A binder for an exposed helix has to cover oily side chains while accommodating the charged ones beside them. That is the problem posed by this site on large ribosomal subunit protein uL29, from unclassified Gammaproteobacteria. All structures here are predicted, and every verdict on binding is computed from their interfaces, not measured.

Target sequence: MISSDLIESSEKELQEKIDQLSKELFELRMQKSIGQLGQSHMLKQVKKEIARVKTLINRRKKEEVAS

Starting binder: SEPTPEELKERLIGSVEEIARMMEEAAERGNLELVLEYAKILLKLLRNLIAKYKPNPELAEIAKEAYRNFRRAARRIIREAREALAAA

The two are predicted to dock like this:
């Protein structure tokens, strides 16, 4: 479950989220490639969450540089 | 539907390369636990695939070869990650 509280998460927490999502994405991609993926919308959902978390990480990097 | 032997081999090579890159990136961050988790994910998926293809020996052998090759590579990556952490 992903909450809007990710905006206040530390860089470590955001990296841990990326790691978790990357595991899920790998599993889904492999299941799809061998014909075992029954819920293809899960692939799209995980990709969107990875993009969201990466955006938050990039925002944190810009805030650090600006100070 | 089942892939051709060529398709399966190509897909498994790609999966092995992808997870190995993920393992190396985790090792660069010093996260040995994550390196181990990534290795376990693909090893488990390959064991399941070997069982699935039991009725099709050609596909099963391709999955077994991928399992053996990845297990060897993963052991090397994990050993190197442990040595790097011990040296730090």
């Amino acid at each position: 479950m992903i909450s809007s509280d990710l905006i206040e998460s530390s860089e470590k927490e955001l990296q841990e989220k990326i790691d978790q999502l990357s595991k899920e994405l790998f599993e889904l991609r492999m299941q799809k490639s061998i014909g075992q993926l029954g819920q293809s919308h899960m692939l799209k959902q995980v990709k969107k969450e990875i993009a969201r978390v990466k955006t938050l990480i990039n925002r944190r990097k810009k805030e650090e540089v600006a100070s | 539907s089942e892939p051709t032997p060529e398709e399966l081999k190509e897909r498994l090579i790609g999966s092995v390369e992808e997870i190995a890159r993920m393992m190396e990136e985790a090792a660069e961050r010093g996260n040995l636990e994550l390196v181990l988790e990534y290795a376990k994910i693909l090893l488990k998926l390959l064991r399941n695939l070997i069982a699935k293809y039991k009725p099709n020996p050609e596909l099963a052998e391709i999955a077994k070869e991928a399992y053996r090759n990845f297990r060897r590579a993963a052991r090397r990556i994990i050993r190197e990650a442990r040595e790097a952490l011990a040296a730090a």

At the outset, two binder helices surround target Phe26 and Met30, with salt bridges to target Asp19, Lys23 and Arg29. Mutations always refer to the binder, and each candidate is built on and compared with the best design so far.

What does L42F+A51P do? Computed binding goes down sharply. Binder Phe42 touches target Phe26 and Met30 as leucine did, but binder Ile41 loses Phe26. Position 51 has no steady target contact, although proline there may disrupt the second helix. Either mutation could be responsible.

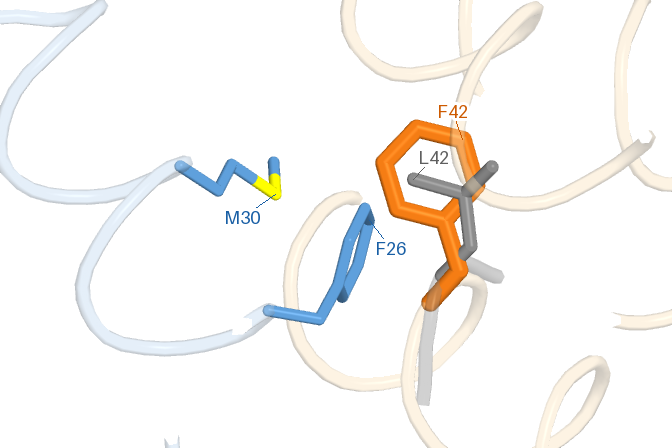
L42F beside target Phe26 and Met30, with the old side chain gray, the new one orange and target residues blue. In every panel, a dashed line is a polar contact in that particular model; the description keeps to bonds found in a majority of the models.

How does R29K+K52M fare? It is predicted to be very damaging. Binder Arg29 had paired with target Asp19 and touched Gln15, while binder Lys52 grazed target Ile34 and Gln36. The candidate cannot be placed reliably, leaving the cause unclear.

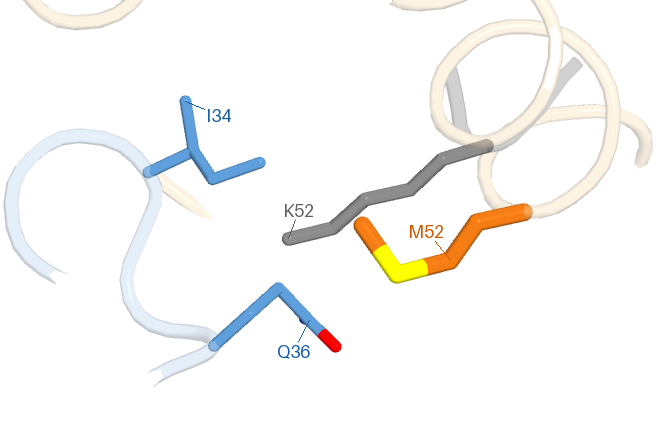
K52M with target Ile34 and Gln36.

What follows from R11T+L46H+K52Y? This candidate scores below the start. Binder Thr11 still touches target Ser33 but lacks arginine's hydrogen bond to its backbone, perhaps for want of reach. Binder His46 gives up a faint contact with target Met30, and the new tyrosine stays as peripheral as the lysine it replaces.

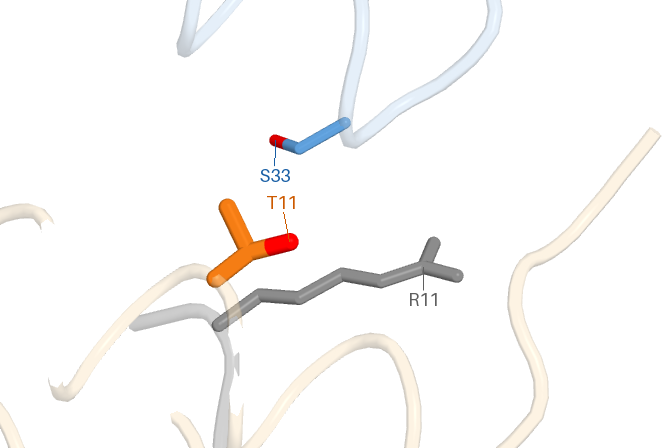
R11T next to target Ser33.

And E18R+R29T+L34Y? It is expected to reduce affinity greatly. Binder Glu18 and Arg29 had formed salt bridges with target Arg29 and Asp19, respectively, and binder Leu34 also touched that aspartate. Removing both charge pairs is a plausible cause, though no dependable pose emerges.

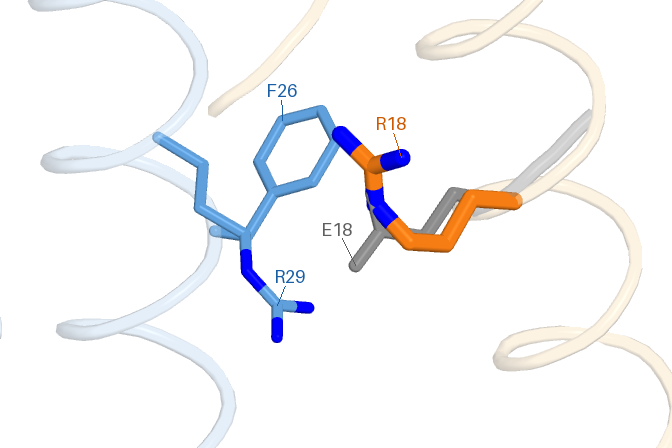
E18R laid onto the earlier design's pose, with target Phe26 and Arg29.

What happens with I19G+A20V? Computed binding goes up, and both mutations are carried forward. Binder Ile19 rested against target Phe26, whereas glycine only skims Phe26 and Met30; position 20 has no steady contact before or after. The pose shifts: binder Arg11 and Leu12 reach target Ile34, and binder Ser15 takes over from Arg11 in bonding to the target Ser33 backbone. Removing bulk may allow this reseating, but valine could contribute too.

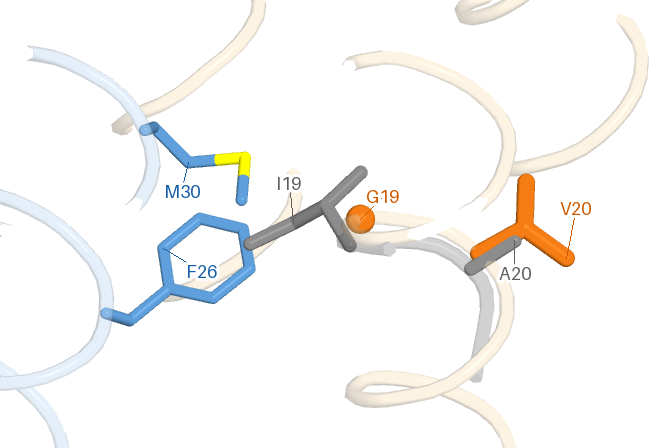
I19G+A20V near target Phe26 and Met30, with the old binder laid onto the new pose.

Where does E18Y+L45A+L49M land? It scores far below the best design so far. Binder Tyr18 lies against target Phe26, Arg29 and Met30 but cannot keep glutamate's salt bridge. Binder Ala45 loses target Gln31, and binder Met49 trades target Gln36 for Ile34. The backbone bond made by binder Ser15 also disappears, suggesting that the new packing does not repay the lost polar pairing.

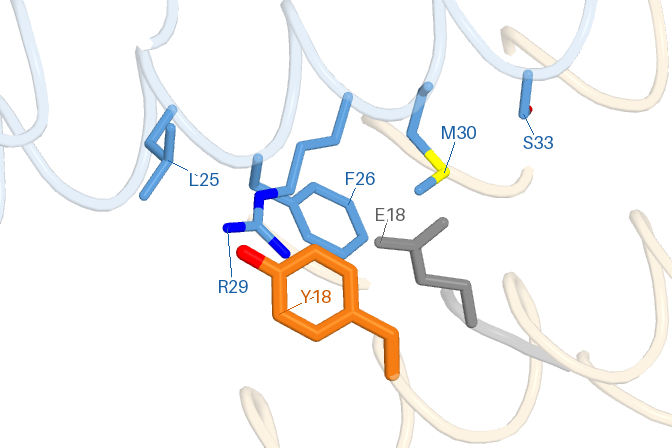
E18Y among target Phe26, Arg29 and Met30.

What is the effect of S15F+E18F? The pair is predicted to be severely damaging. Both rings find target Met30, but the hydrogen bonds to target Ser33 and the salt bridge to target Arg29 vanish. This part of the site seems to need more than hydrophobic cover.

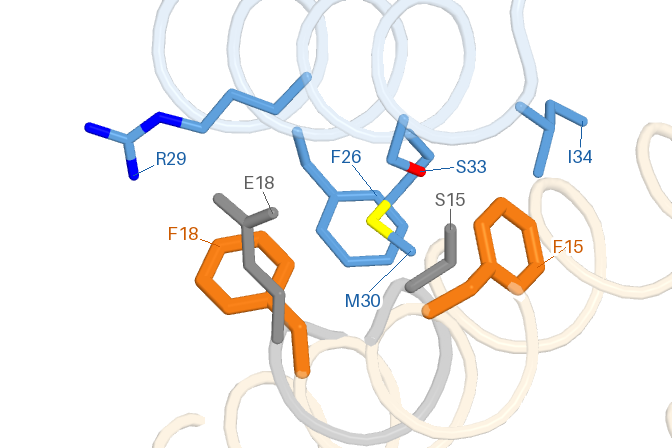
S15F+E18F with target Phe26, Arg29, Met30, Ser33 and Ile34.

How about E18R+G19S+L45M? Computed binding falls steeply. Arginine replaces the acidic partner of target Arg29, so repulsion is a reasonable suspicion. Without a trustworthy pose, there is no telling whether serine fits or whether methionine keeps leucine's contacts with target Met30 and Gln31.

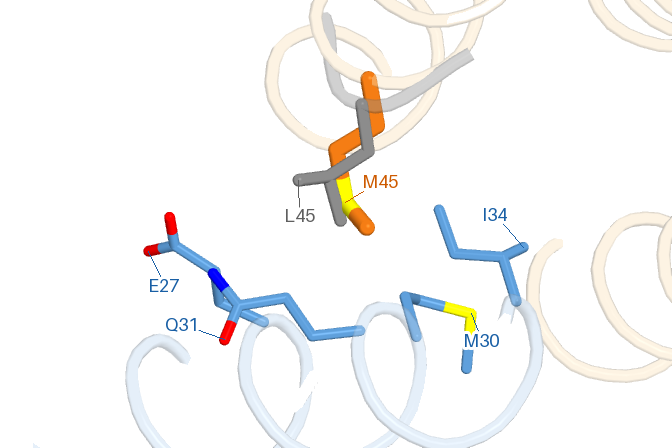
L45M with target Glu27, Met30, Gln31 and Ile34.

What comes of M22L+L36K+L42F? It is expected to enhance affinity and becomes the best design so far. Binder Phe42 adds target Ile34 to the Phe26 and Met30 that leucine covered. Binder Leu22 keeps methionine's contacts with target Phe26 and Arg29, while position 36 makes no steady contact. The ring plausibly spans the oily patch better, though its effect is not isolated. Its earlier poor showing may reflect the accompanying proline or the earlier pose.

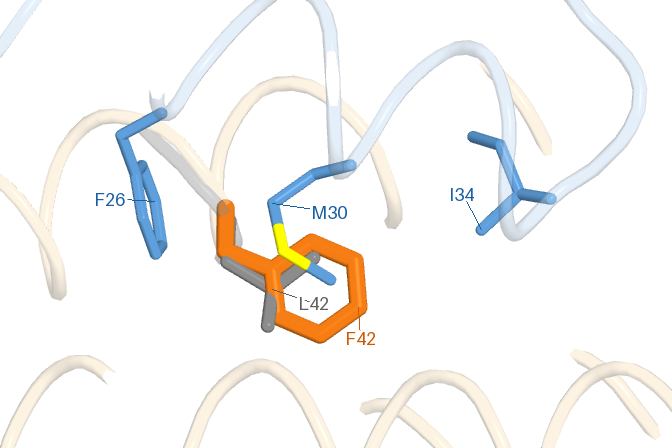
L42F with target Phe26, Met30 and Ile34.

How does S15L+L49M compare? It scores much lower. Binder Leu15 cannot hydrogen-bond to target Ser33 and instead meets Phe26, Arg29 and Met30, while binder Met49 leaves target Gln36 for Met30 and Ile34. The pose shifts and binder Arg11 and Leu12 lose target Ile34, perhaps because leucine is too large for serine's place.

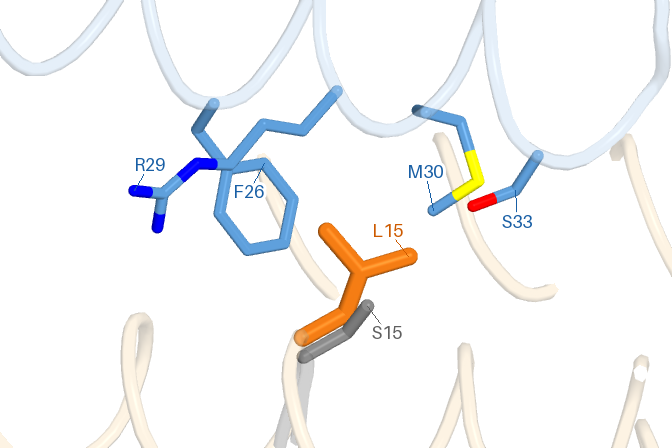
S15L with target Phe26, Arg29, Met30 and Ser33, the old binder laid onto the new pose.

What about S15L+L22A+L34R? A large drop in affinity is predicted. The mutations remove the hydroxyl that bonded to target Ser33, shorten a side chain covering target Phe26, and put a positive charge where leucine met target Lys23. Any of these could matter, as the modelled complex is too uncertain to interpret.

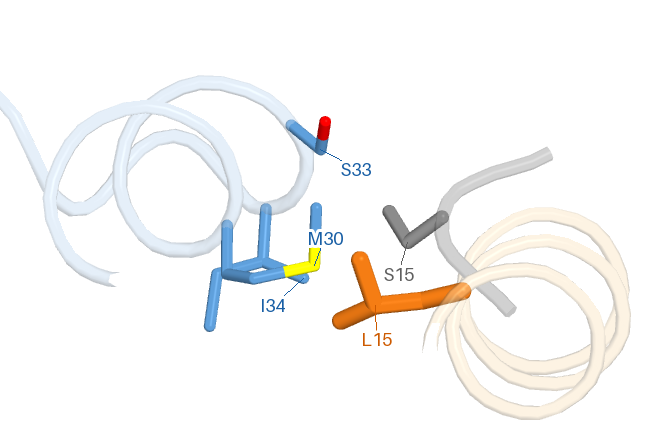
S15L near target Met30, Ser33 and Ile34.

Which way does G19I+L34W move things? Computed binding goes far down. Binder Ile19 regains target Phe26, but binder Ser15 loses its bond to the target Ser33 backbone. Binder Trp34 touches target Ser22 and Lys23 just as leucine did. This fits the idea that bulk at position 19 hinders seating, without clearing tryptophan of blame.

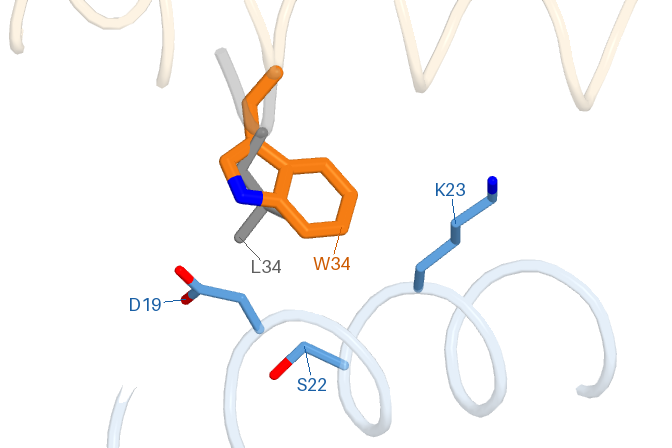
L34W beside target Asp19, Ser22 and Lys23.

What does S15G+Y38I+I41L bring? It is predicted to be highly damaging. Binder Gly15 loses the bonds to target Ser33 and may also loosen its own helix. Binder Ile38 retains tyrosine's partners, target Lys23 and Phe26, whereas binder Leu41 lets go of Lys23.

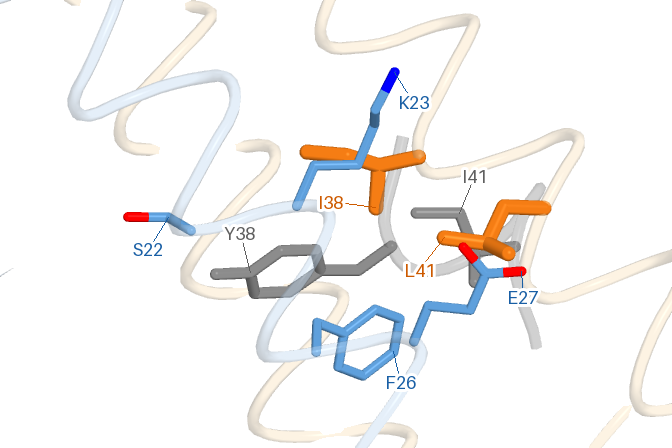
Y38I+I41L with target Ser22, Lys23, Phe26 and Glu27.

How does L12R+L22Y turn out? It is expected to reduce affinity. Binder Arg12 keeps target Ile34 and gains a bond to the Ser33 backbone, but binder Arg11 loses both residues, so the gain may be merely an exchange. Binder Tyr22 holds target Phe26 while losing target Arg29.

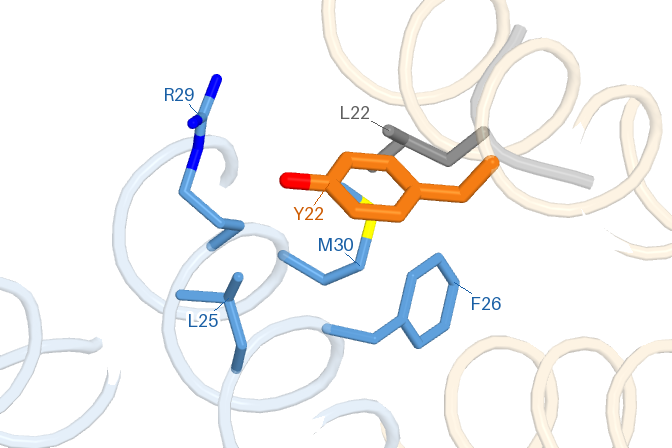
L22Y among target Leu25, Phe26, Arg29 and Met30.

And S15L+L34W? This candidate scores far below the best design so far. In a shifted pose, binder Trp34 hydrogen-bonds to target Glu16 and touches Asp19, Gln20 and Lys23. Meanwhile binder Leu15 abandons target Ser33, and binder Arg11 and Leu12 leave target Ile34. Gains at one end of the site apparently fail to offset losses at the other.

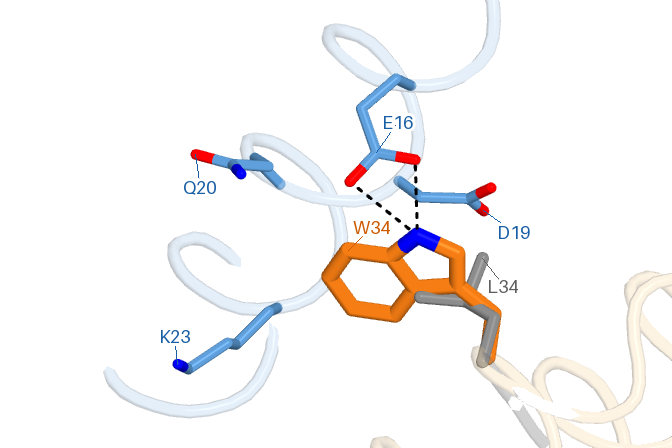
L34W with target Glu16, Asp19, Gln20 and Lys23, the old binder laid onto the new pose.

What results from L34R+L46M+Y53Q? Computed binding goes down. Binder Arg34 forms a salt bridge with target Asp19 in place of packing against Ser22 and Lys23, and binder Ile41 also loses Lys23. Position 46 still only brushes target Ile34, and position 53 remains without steady contact. An exposed charge pair may be worth less than the packing it displaces.

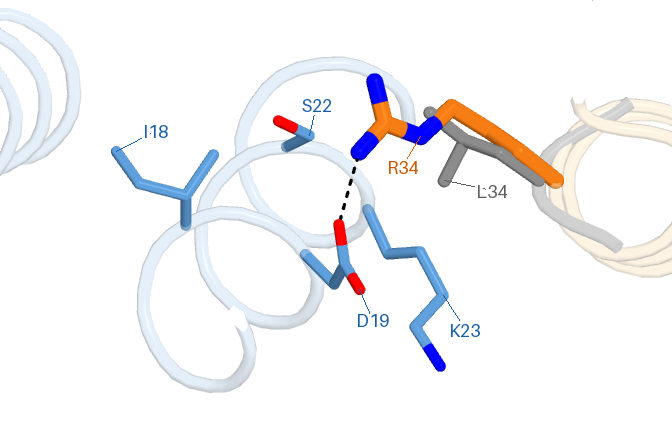
L34R near target Ile18, Asp19, Ser22 and Lys23.

Where does S15A+R21E stand? It is predicted to be tolerated, scoring about the same, and is not carried forward. Binder Ala15 touches target Ser33 without serine's hydrogen bonds, while binder Glu18 gains one to that residue. R21E removes a positive charge close to target Arg29. Small size may therefore matter more than the hydroxyl at position 15, or these other changes may compensate.

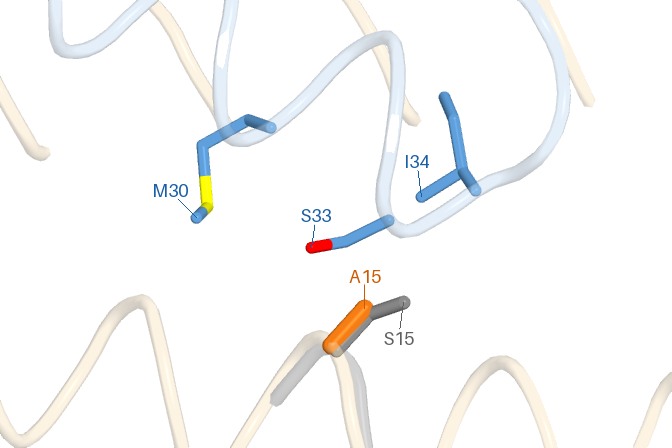
S15A with target Met30, Ser33 and Ile34.

The best design overall carries I19G+A20V+M22L+L36K+L42F. It scores far above the start, and its interface is predicted with confidence.

Its sequence: SEPTPEELKERLIGSVEEGVRLMEEAAERGNLELVKEYAKIFLKLLRNLIAKYKPNPELAEIAKEAYRNFRRAARRIIREAREALAAA

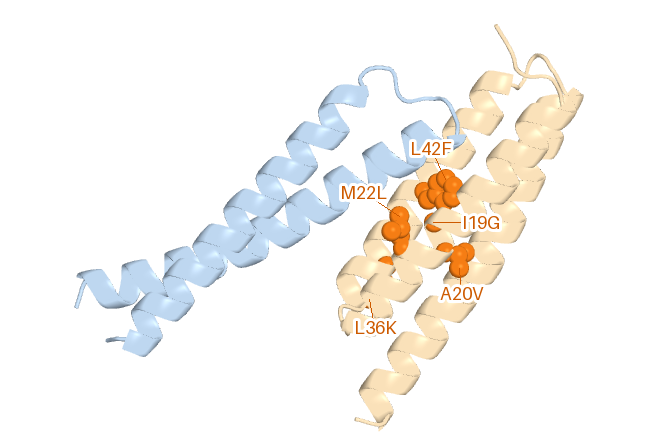
The whole final complex, with the target pale blue, the binder pale orange and side chains that differ from the start as orange spheres.

The predictions favor a hydrophobic cover over target Phe26, Met30 and Ile34, supplied by binder Leu12, Leu22, Tyr38, Ile41, Phe42 and Leu45, with binder Leu34 against target Ser22 and Lys23. On the binder's first helix they favor small residues, glycine at 19 and serine or possibly alanine at 15, in a pose that lets Arg11 reach target Ser33 and Ile34. They also favor an acidic side chain at binder position 18, facing target Arg29.

They disfavor bulk at binder positions 15 and 19, aromatic or positive residues at 18, and arginine or large rings at 34. Glycine at 15 and proline within a helix also call for caution. Since every candidate combines mutations, these preferences are inferred from patterns and are not effects established one residue at a time.